# Reading a nanobody's interface with a DjlA domain

A phenylalanine sits where one of the target's helices gives way to a loop rich in charged residues. The target is a co-chaperone DjlA N-terminal domain-containing protein from Myxococcota, and the binder is a nanobody. Every structure here, and every gain, loss or tie, is computed rather than measured.

Target sequence: MDGSLRLLIGACIYVAFADRELDREERRVLVELIDKRVALPPGTVDRFIVEVLTEMALEEPLEWLREAAQDANLEATRDALVCAVEEARSHGVHQIERERVREVADALGFDAGDADALLGARG

Starting nanobody: QVQLQESGGGLVQAGGSLRLSCAASGTILSDNITGWYRQAPGKEREFVAAIFPGGGTTYADSVKGRFTISRDNAKNTVYLQMNSLKPEDTAVYYCAVFGRSETTGIPEAYWGQGTQVTVSS

The two are predicted to dock like this:
Amino acid sequence: MDGSLRLLIGACIYVAFADRELDREERRVLVELIDKRVALPPGTVDRFIVEVLTEMALEEPLEWLREAAQDANLEATRDALVCAVEEARSHGVHQIERERVREVADALGFDAGDADALLGARG
Amino acid sequence: QVQLQESGGGLVQAGGSLRLSCAASGTILSDNITGWYRQAPGKEREFVAAIFPGGGTTYADSVKGRFTISRDNAKNTVYLQMNSLKPEDTAVYYCAVFGRSETTGIPEAYWGQGTQVTVSS
């Protein structure tokens, strides 16, 4: 589970930085998306966000995502992509958000068409 | 250009206290996640504490209850109050702020030069 949660958080962080810093409102959105998926002790989500953000910032973020996906099954990678799409939708899906979701999809082993289908479906 | 300057490190006996400061320019710390990290010789850099926009804080388990991160928005400065210090807290302490790369717009960390903390037994 920790590996799947790491991947999910990383995918969402990558999209969250598309057009702004990770400010108060962006942090709130990330926490809500994670809380919907996992029951964690209070304050644990913030720690995980910082840990993943640190790892991504010390490495190449897309390389980090590719490596994290190698240890994940298809369900985990699909859930991470869905979470990234939900993160993009919280901004309103502009061109930059679409591109970031496509980059996540590629890193996780999906086609750009899969990303576009998720972004266009109900979005 | 983002610049971070740590200060407040030094030599202290076990059980003692130190307060580290990180003064920033070129960015607004209250708008970004800012944190303290440390690196002991021969080890990887590890997370110590972070403060979020809005004031929320989080800590590594190894320092929880002993260390406190805080921010002075008027001075654009983040602090780490370190109490009940142990020899295993010996490390170079780095301040970091997480922003967007100007060229790519992806997550990027800006690091200070570090300040040495040495805890003698």
């Amino acid at each position: 589970m920790d590996g799947s949660l790491r991947l999910l958080i990383g995918a969402c962080i990558y999209v969250a930085f598309a057009d702004r810093e990770l400010d108060r409102e962006e942090r709130r959105v990330l926490v809500e998306l994670i809380d919907k998926r996992v029951a964690l002790p209070p304050g644990t989500v913030d720690r995980f966000i910082v840990e993943v953000l640190t790892e991504m910032a010390l490495e190449e973020p897309l390389e980090w995502l590719r490596e994290a996906a190698q240890d994940a099954n298809l369900e985990a990678t699909r859930d991470a992509l869905v979470c990234a799409v939900e993160e993009a939708r919280s901004h309103g899906v502009h061109q930059i958000e679409r591109e970031r979701v496509r980059e996540v999809a590629d890193a996780l082993g999906f086609d750009a068409g899969d990303a576009d289908a998720l972004l266009g479906a109900r979005g | 250009q983002v610049q971070l300057q740590e200060s407040g490190g030094g030599l202290v006996q076990a059980g003692g206290s130190l307060r580290l400061s990180c003064a920033a320019s070129g960015t607004i710390l209250s708008d970004n996640i800012t944190g303290w990290y440390r690196q002991a010789p021969g080890k990887e850099r590890e997370f110590v504490a972070a403060i979020f926009p809005g004031g929320g804080t989080t800590y590594a388990d190894s320092v929880k209850g002993r260390f406190t991160i805080s921010r002075d928005n008027a001075k654009n400065t983040v602090y780490l109050q370190m109490n009940s210090l142990k020899p295993e807290d010996t490390a170079v302490y780095y301040c970091a702020v997480f922003g967007r790369s100007e060229t790519t717009g992806i997550p990027e960390a800006y690091w200070g030069q570090g300040t040495q903390v040495t805890v003698s037994s």

Numbering runs sequentially along each chain, without an antibody scheme. Each mutant is made from, and compared with, the incumbent: the best design so far.

## CDR2 and the target's charged loop

What does F52H + Y59F + R100Y do to the starting nanobody?

Result: it is predicted to be strongly deleterious. The binder's Phe52 originally lies against target Arg27, Asp46 and Val50, while its Arg100 hydrogen-bonds to the backbone of target Phe17 and Ala18. The mutant cannot be placed reliably, so the cause is unclear.

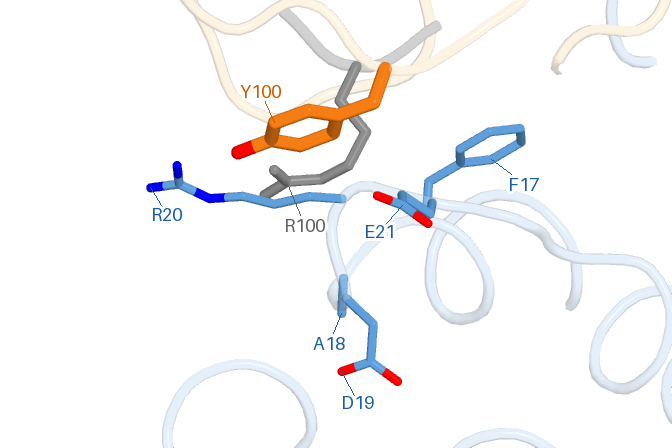
R100Y beside target Phe17 to Glu21, with the old side chain gray, the new one orange and target residues blue. Dashes in these pictures mark polar contacts in a single prediction; the description keeps to bonds found in a majority of the models.

How does F52W + T58F + R100V fare?

Result: predicted affinity decreases sharply. Valine still touches target Phe17 and Arg20 but cannot supply arginine's side-chain hydrogen bonds. The binder's Trp52 loses target Asp46, and its Phe58 loses Arg47. Any of these could contribute.

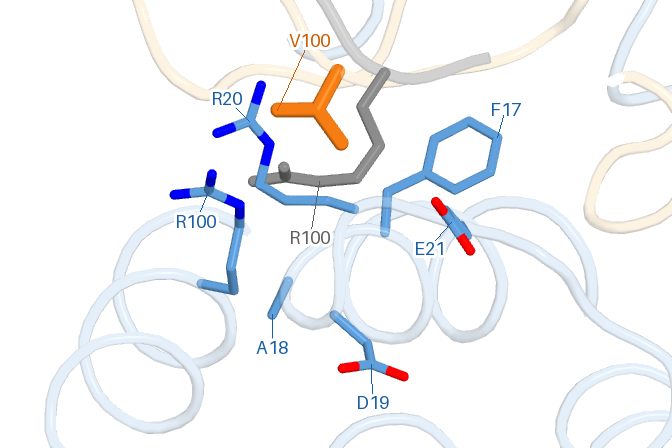
R100V with target Phe17 to Glu21 and the target's own Arg100.

What about N32H in CDR1?

Result: the mutant is superior by the score and becomes the incumbent. Asparagine only grazes target Glu21, whereas histidine rests against it and forms a hydrogen bond, plausibly thanks to its longer reach. The binder's Thr58 also gains hydrogen bonds to the backbone of target Gly43 and Arg47.

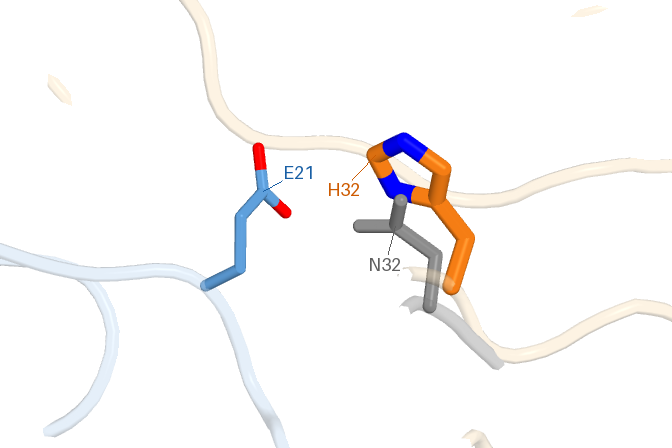
N32H next to target Glu21.

## CDR3 against the helices

How does F98L + I106L compare?

Result: predicted affinity increases, and both mutations carry forward. The binder's Leu98 keeps target Leu53 but gives up Thr54 and Ala57. Its Leu106 reaches target Tyr14 as well as Pro61, perhaps because leucine branches farther from the backbone. Neither change can be credited alone.

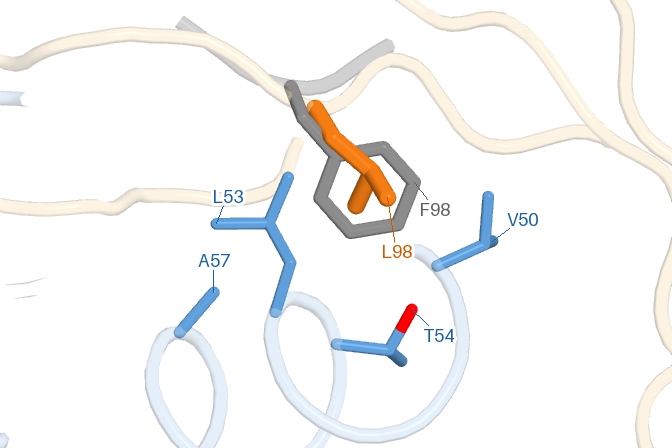
F98L among target Val50, Leu53, Thr54 and Ala57.

What happens with G99A + L106F + A109L?

Result: the trio is predicted to be beneficial and takes over as incumbent. The binder's Phe106 adds target Ile13, Leu53 and Met56 to Tyr14 and Pro61, a greasy patch well suited to a broad ring. Its Leu109 meets target Leu58, while Ala99 hardly engages the target.

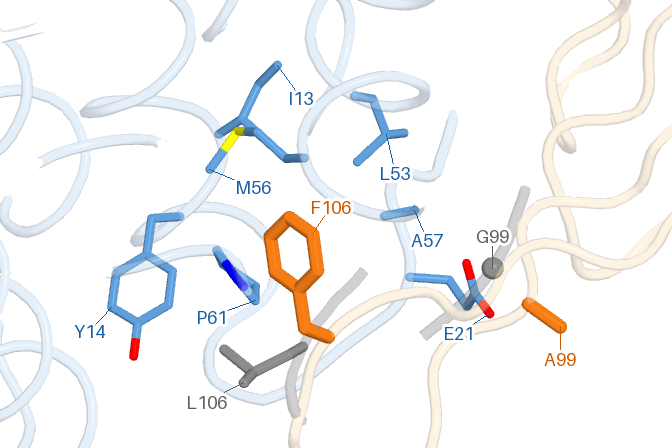
L106F and G99A with target Ile13, Tyr14, Glu21, Leu53, Met56 and Pro61.

And the reversal F106L alone?

Result: it is inferior by the score. Leucine retains target Tyr14 and Pro61 but lets go of Ile13, Leu53 and Met56. This isolates a benefit of phenylalanine, probably its fuller coverage of the patch.

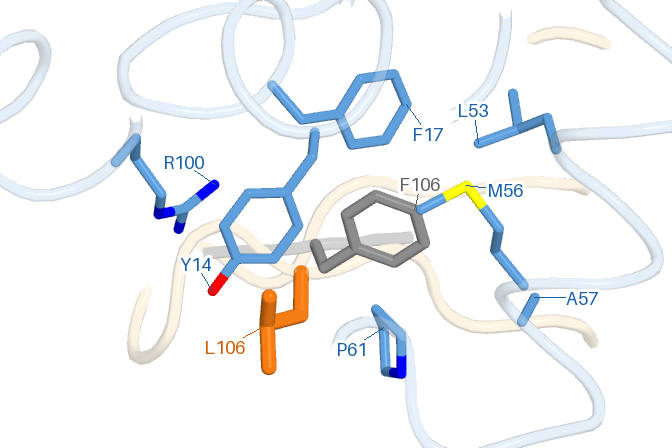
F106L near target Tyr14, Leu53, Met56 and Pro61.

## CDR1 and the hydrophobic face

What does H32F + I33F bring?

Result: a large decrease in predicted affinity. The binder's Phe32 touches target Glu21 but cannot hydrogen-bond to it. Its Phe33 extends from target Val50 to Phe17, Leu22 and Leu53, yet the two chains' Arg100 residues now sit close together. Lost bonding, crowding or charge repulsion may outweigh the added contact.

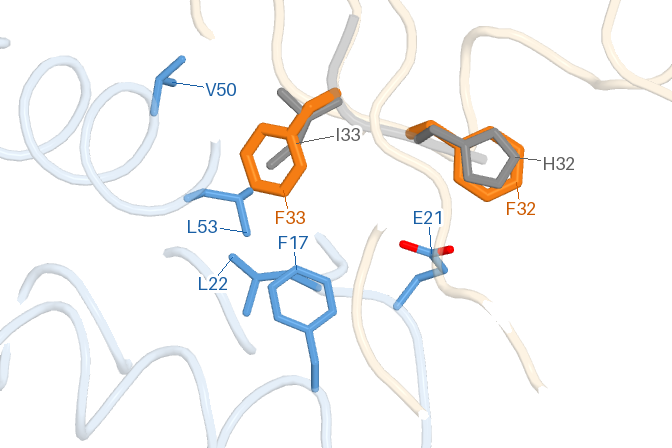
I33F and H32F with target Phe17, Glu21, Leu22, Val50 and Leu53.

How does F106I in CDR3 perform?

Result: the mutation is predicted to be deleterious. Isoleucine holds only target Pro61. Being hydrophobic is evidently not enough here, and reach and shape seem to matter too.

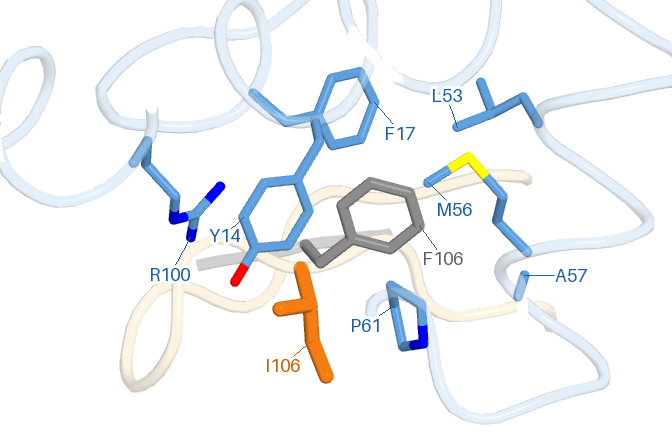
F106I near target Tyr14, Leu53, Met56 and Pro61.

## Across CDR2 and CDR3

What is the effect of F52W + G105S?

Result: predicted affinity decreases. The binder's Ser105 adds a side-chain hydrogen bond to target Arg100, but Trp52 trades target Leu22 and Asp46 for Ile49. The binder's Thr58 and Arg100 lose their bonds to target Gly43 and Glu21, respectively. The larger ring may shift the fit, though it is not tested alone.

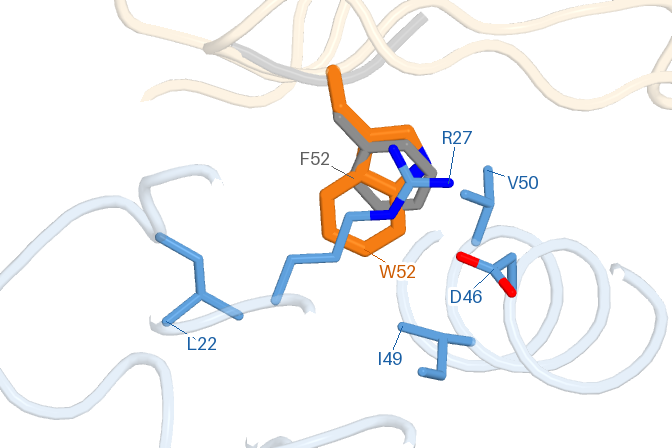
F52W among target Leu22, Arg27, Asp46, Ile49 and Val50.

Does I28T + L98F change the picture?

Result: it is predicted to be roughly neutral, so the incumbent stays. Binder position 28 has no consistent target contact either way. The binder's Phe98 regains target Thr54 and Ala57, while its Arg100 loses contact with target Arg20 and Glu21. These effects may cancel.

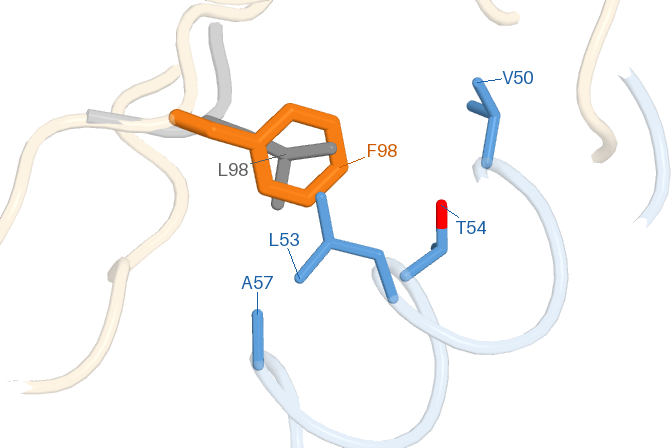
L98F with target Val50, Leu53, Thr54 and Ala57.

Where does D31N + G54A + L98R land?

Result: it is far inferior by the score. In the incumbent, binder Asp31 and Gly54 only brush the target, while Leu98 rests on target Leu53. A charge on that nonpolar spot could be costly, but without a dependable model of this complex, that remains a guess.

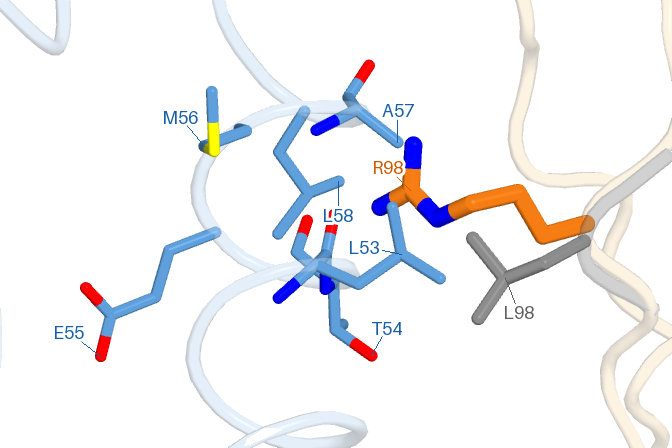
L98R, laid onto the incumbent's pose, beside target Leu53 to Leu58.

What follows from F52D + G56Q?

Result: predicted affinity falls steeply. The binder's Gln56 hydrogen-bonds to target Asp46, but Asp52 scarcely reaches target Arg27 and abandons Leu22, Asp46 and Val50. Binder Thr58 also loses its bonds to the target backbone. A short acid seems a poor substitute for the ring, even near an arginine.

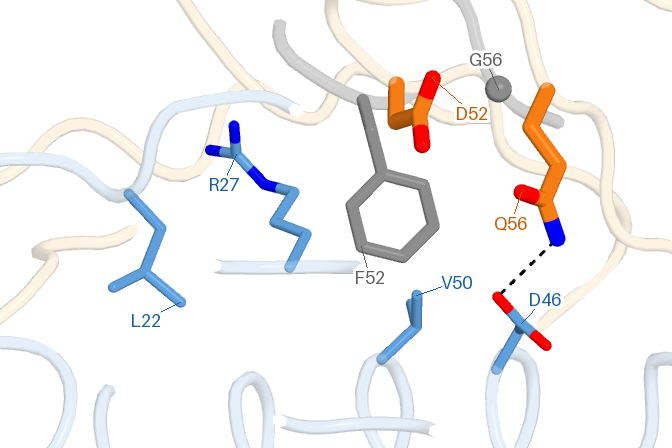
F52D and G56Q with target Leu22, Arg27, Asp46 and Val50.

How is F106E received?

Result: it is inferior by the score. Glutamate keeps only target Pro61 and brings a negative charge near target Glu60. Repulsion may add to the lost packing, although the uncharged replacements also fall short.

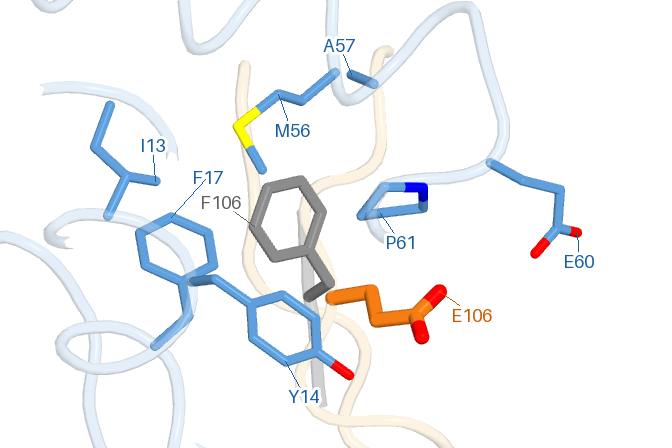
F106E near target Ile13, Tyr14, Met56, Glu60 and Pro61.

What about F52L + L98F?

Result: the pair is predicted to be deleterious. The binder's Leu52 keeps target Asp46 and Val50 but loses Leu22 and Arg27, and its Thr58 no longer bonds to the target backbone. Since L98F appeared earlier in a neutral mutant, F52L is the likelier cause.

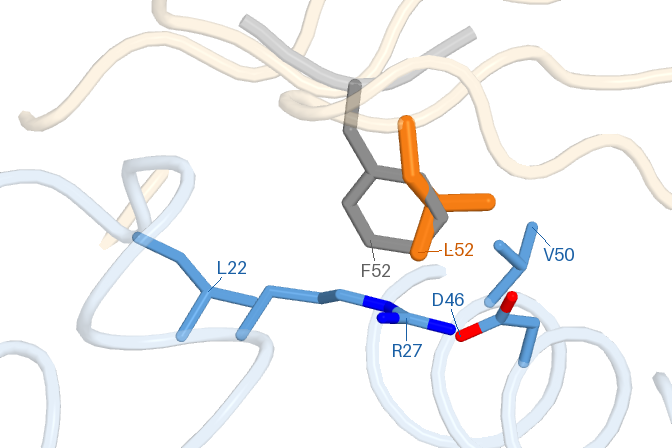
F52L among target Leu22, Arg27, Asp46 and Val50.

## Along the charged loop

What comes of H32N + R100Y + E102R?

Result: predicted affinity is about unchanged, and the incumbent remains. The binder's Asn32 gives up the hydrogen bond to target Glu21, and Arg102 only skims target Asp19. Its Tyr100 lies along the loop much as arginine does, bonding to the backbone of target Phe17 and Arg20. Tyrosine is thus tolerated in this setting, suggesting that R100Y alone does not explain the first mutant's collapse.

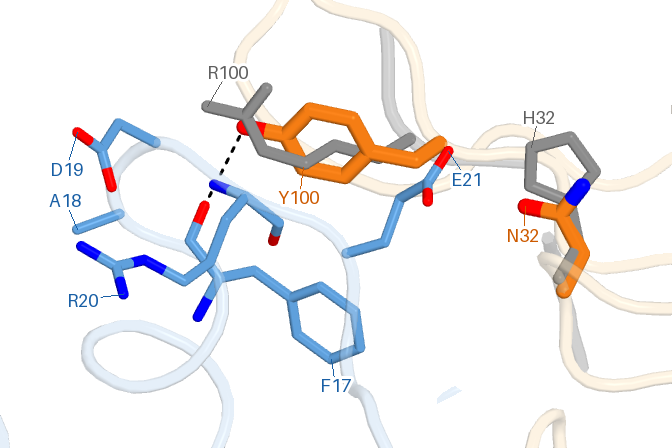
R100Y and H32N beside target Phe17 to Glu21.

## The whole interface

The best design carries N32H + F98L + G99A + I106F + A109L. It is far superior to the start by the score, with a confidently predicted interface.

Final nanobody: QVQLQESGGGLVQAGGSLRLSCAASGTILSDHITGWYRQAPGKEREFVAAIFPGGGTTYADSVKGRFTISRDNAKNTVYLQMNSLKPEDTAVYYCAVLARSETTGFPELYWGQGTQVTVSS

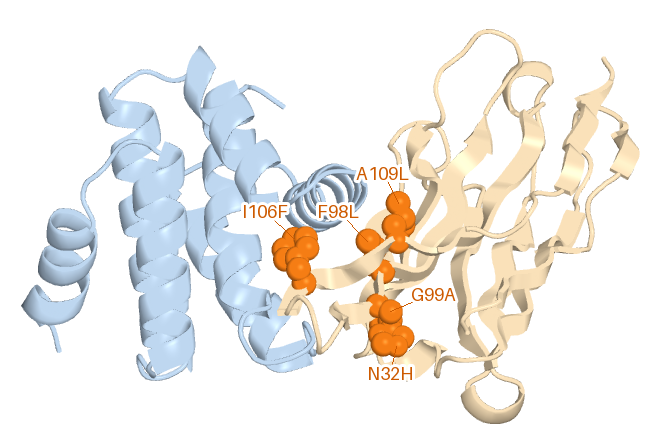
The final complex, with the target pale blue, the binder pale orange and side chains that differ from the start as orange spheres.

## What this target wants

The predictions favor phenylalanine at binder position 106, covering target Ile13, Tyr14, Leu53, Met56 and Pro61. They also favor keeping phenylalanine at 52, across target Leu22, Arg27, Asp46 and Val50, although every replacement there came with other mutations.

At the charged loop, they favor histidine at binder position 32 for target Glu21, and a long hydrogen-bond donor at 100, arginine or possibly tyrosine, for the backbone around target Phe17. Binder position 98 accepts leucine or phenylalanine against target Leu53. In the final model, binder Tyr37, Thr58 and Asp61 add polar links to target Thr54, Gly43 and Arg47.

The predictions argue against smaller or acidic side chains at binder positions 106 and 52 and, more tentatively, against tryptophan at 52, arginine at 98, valine at 100, and paired phenylalanines at 32 and 33.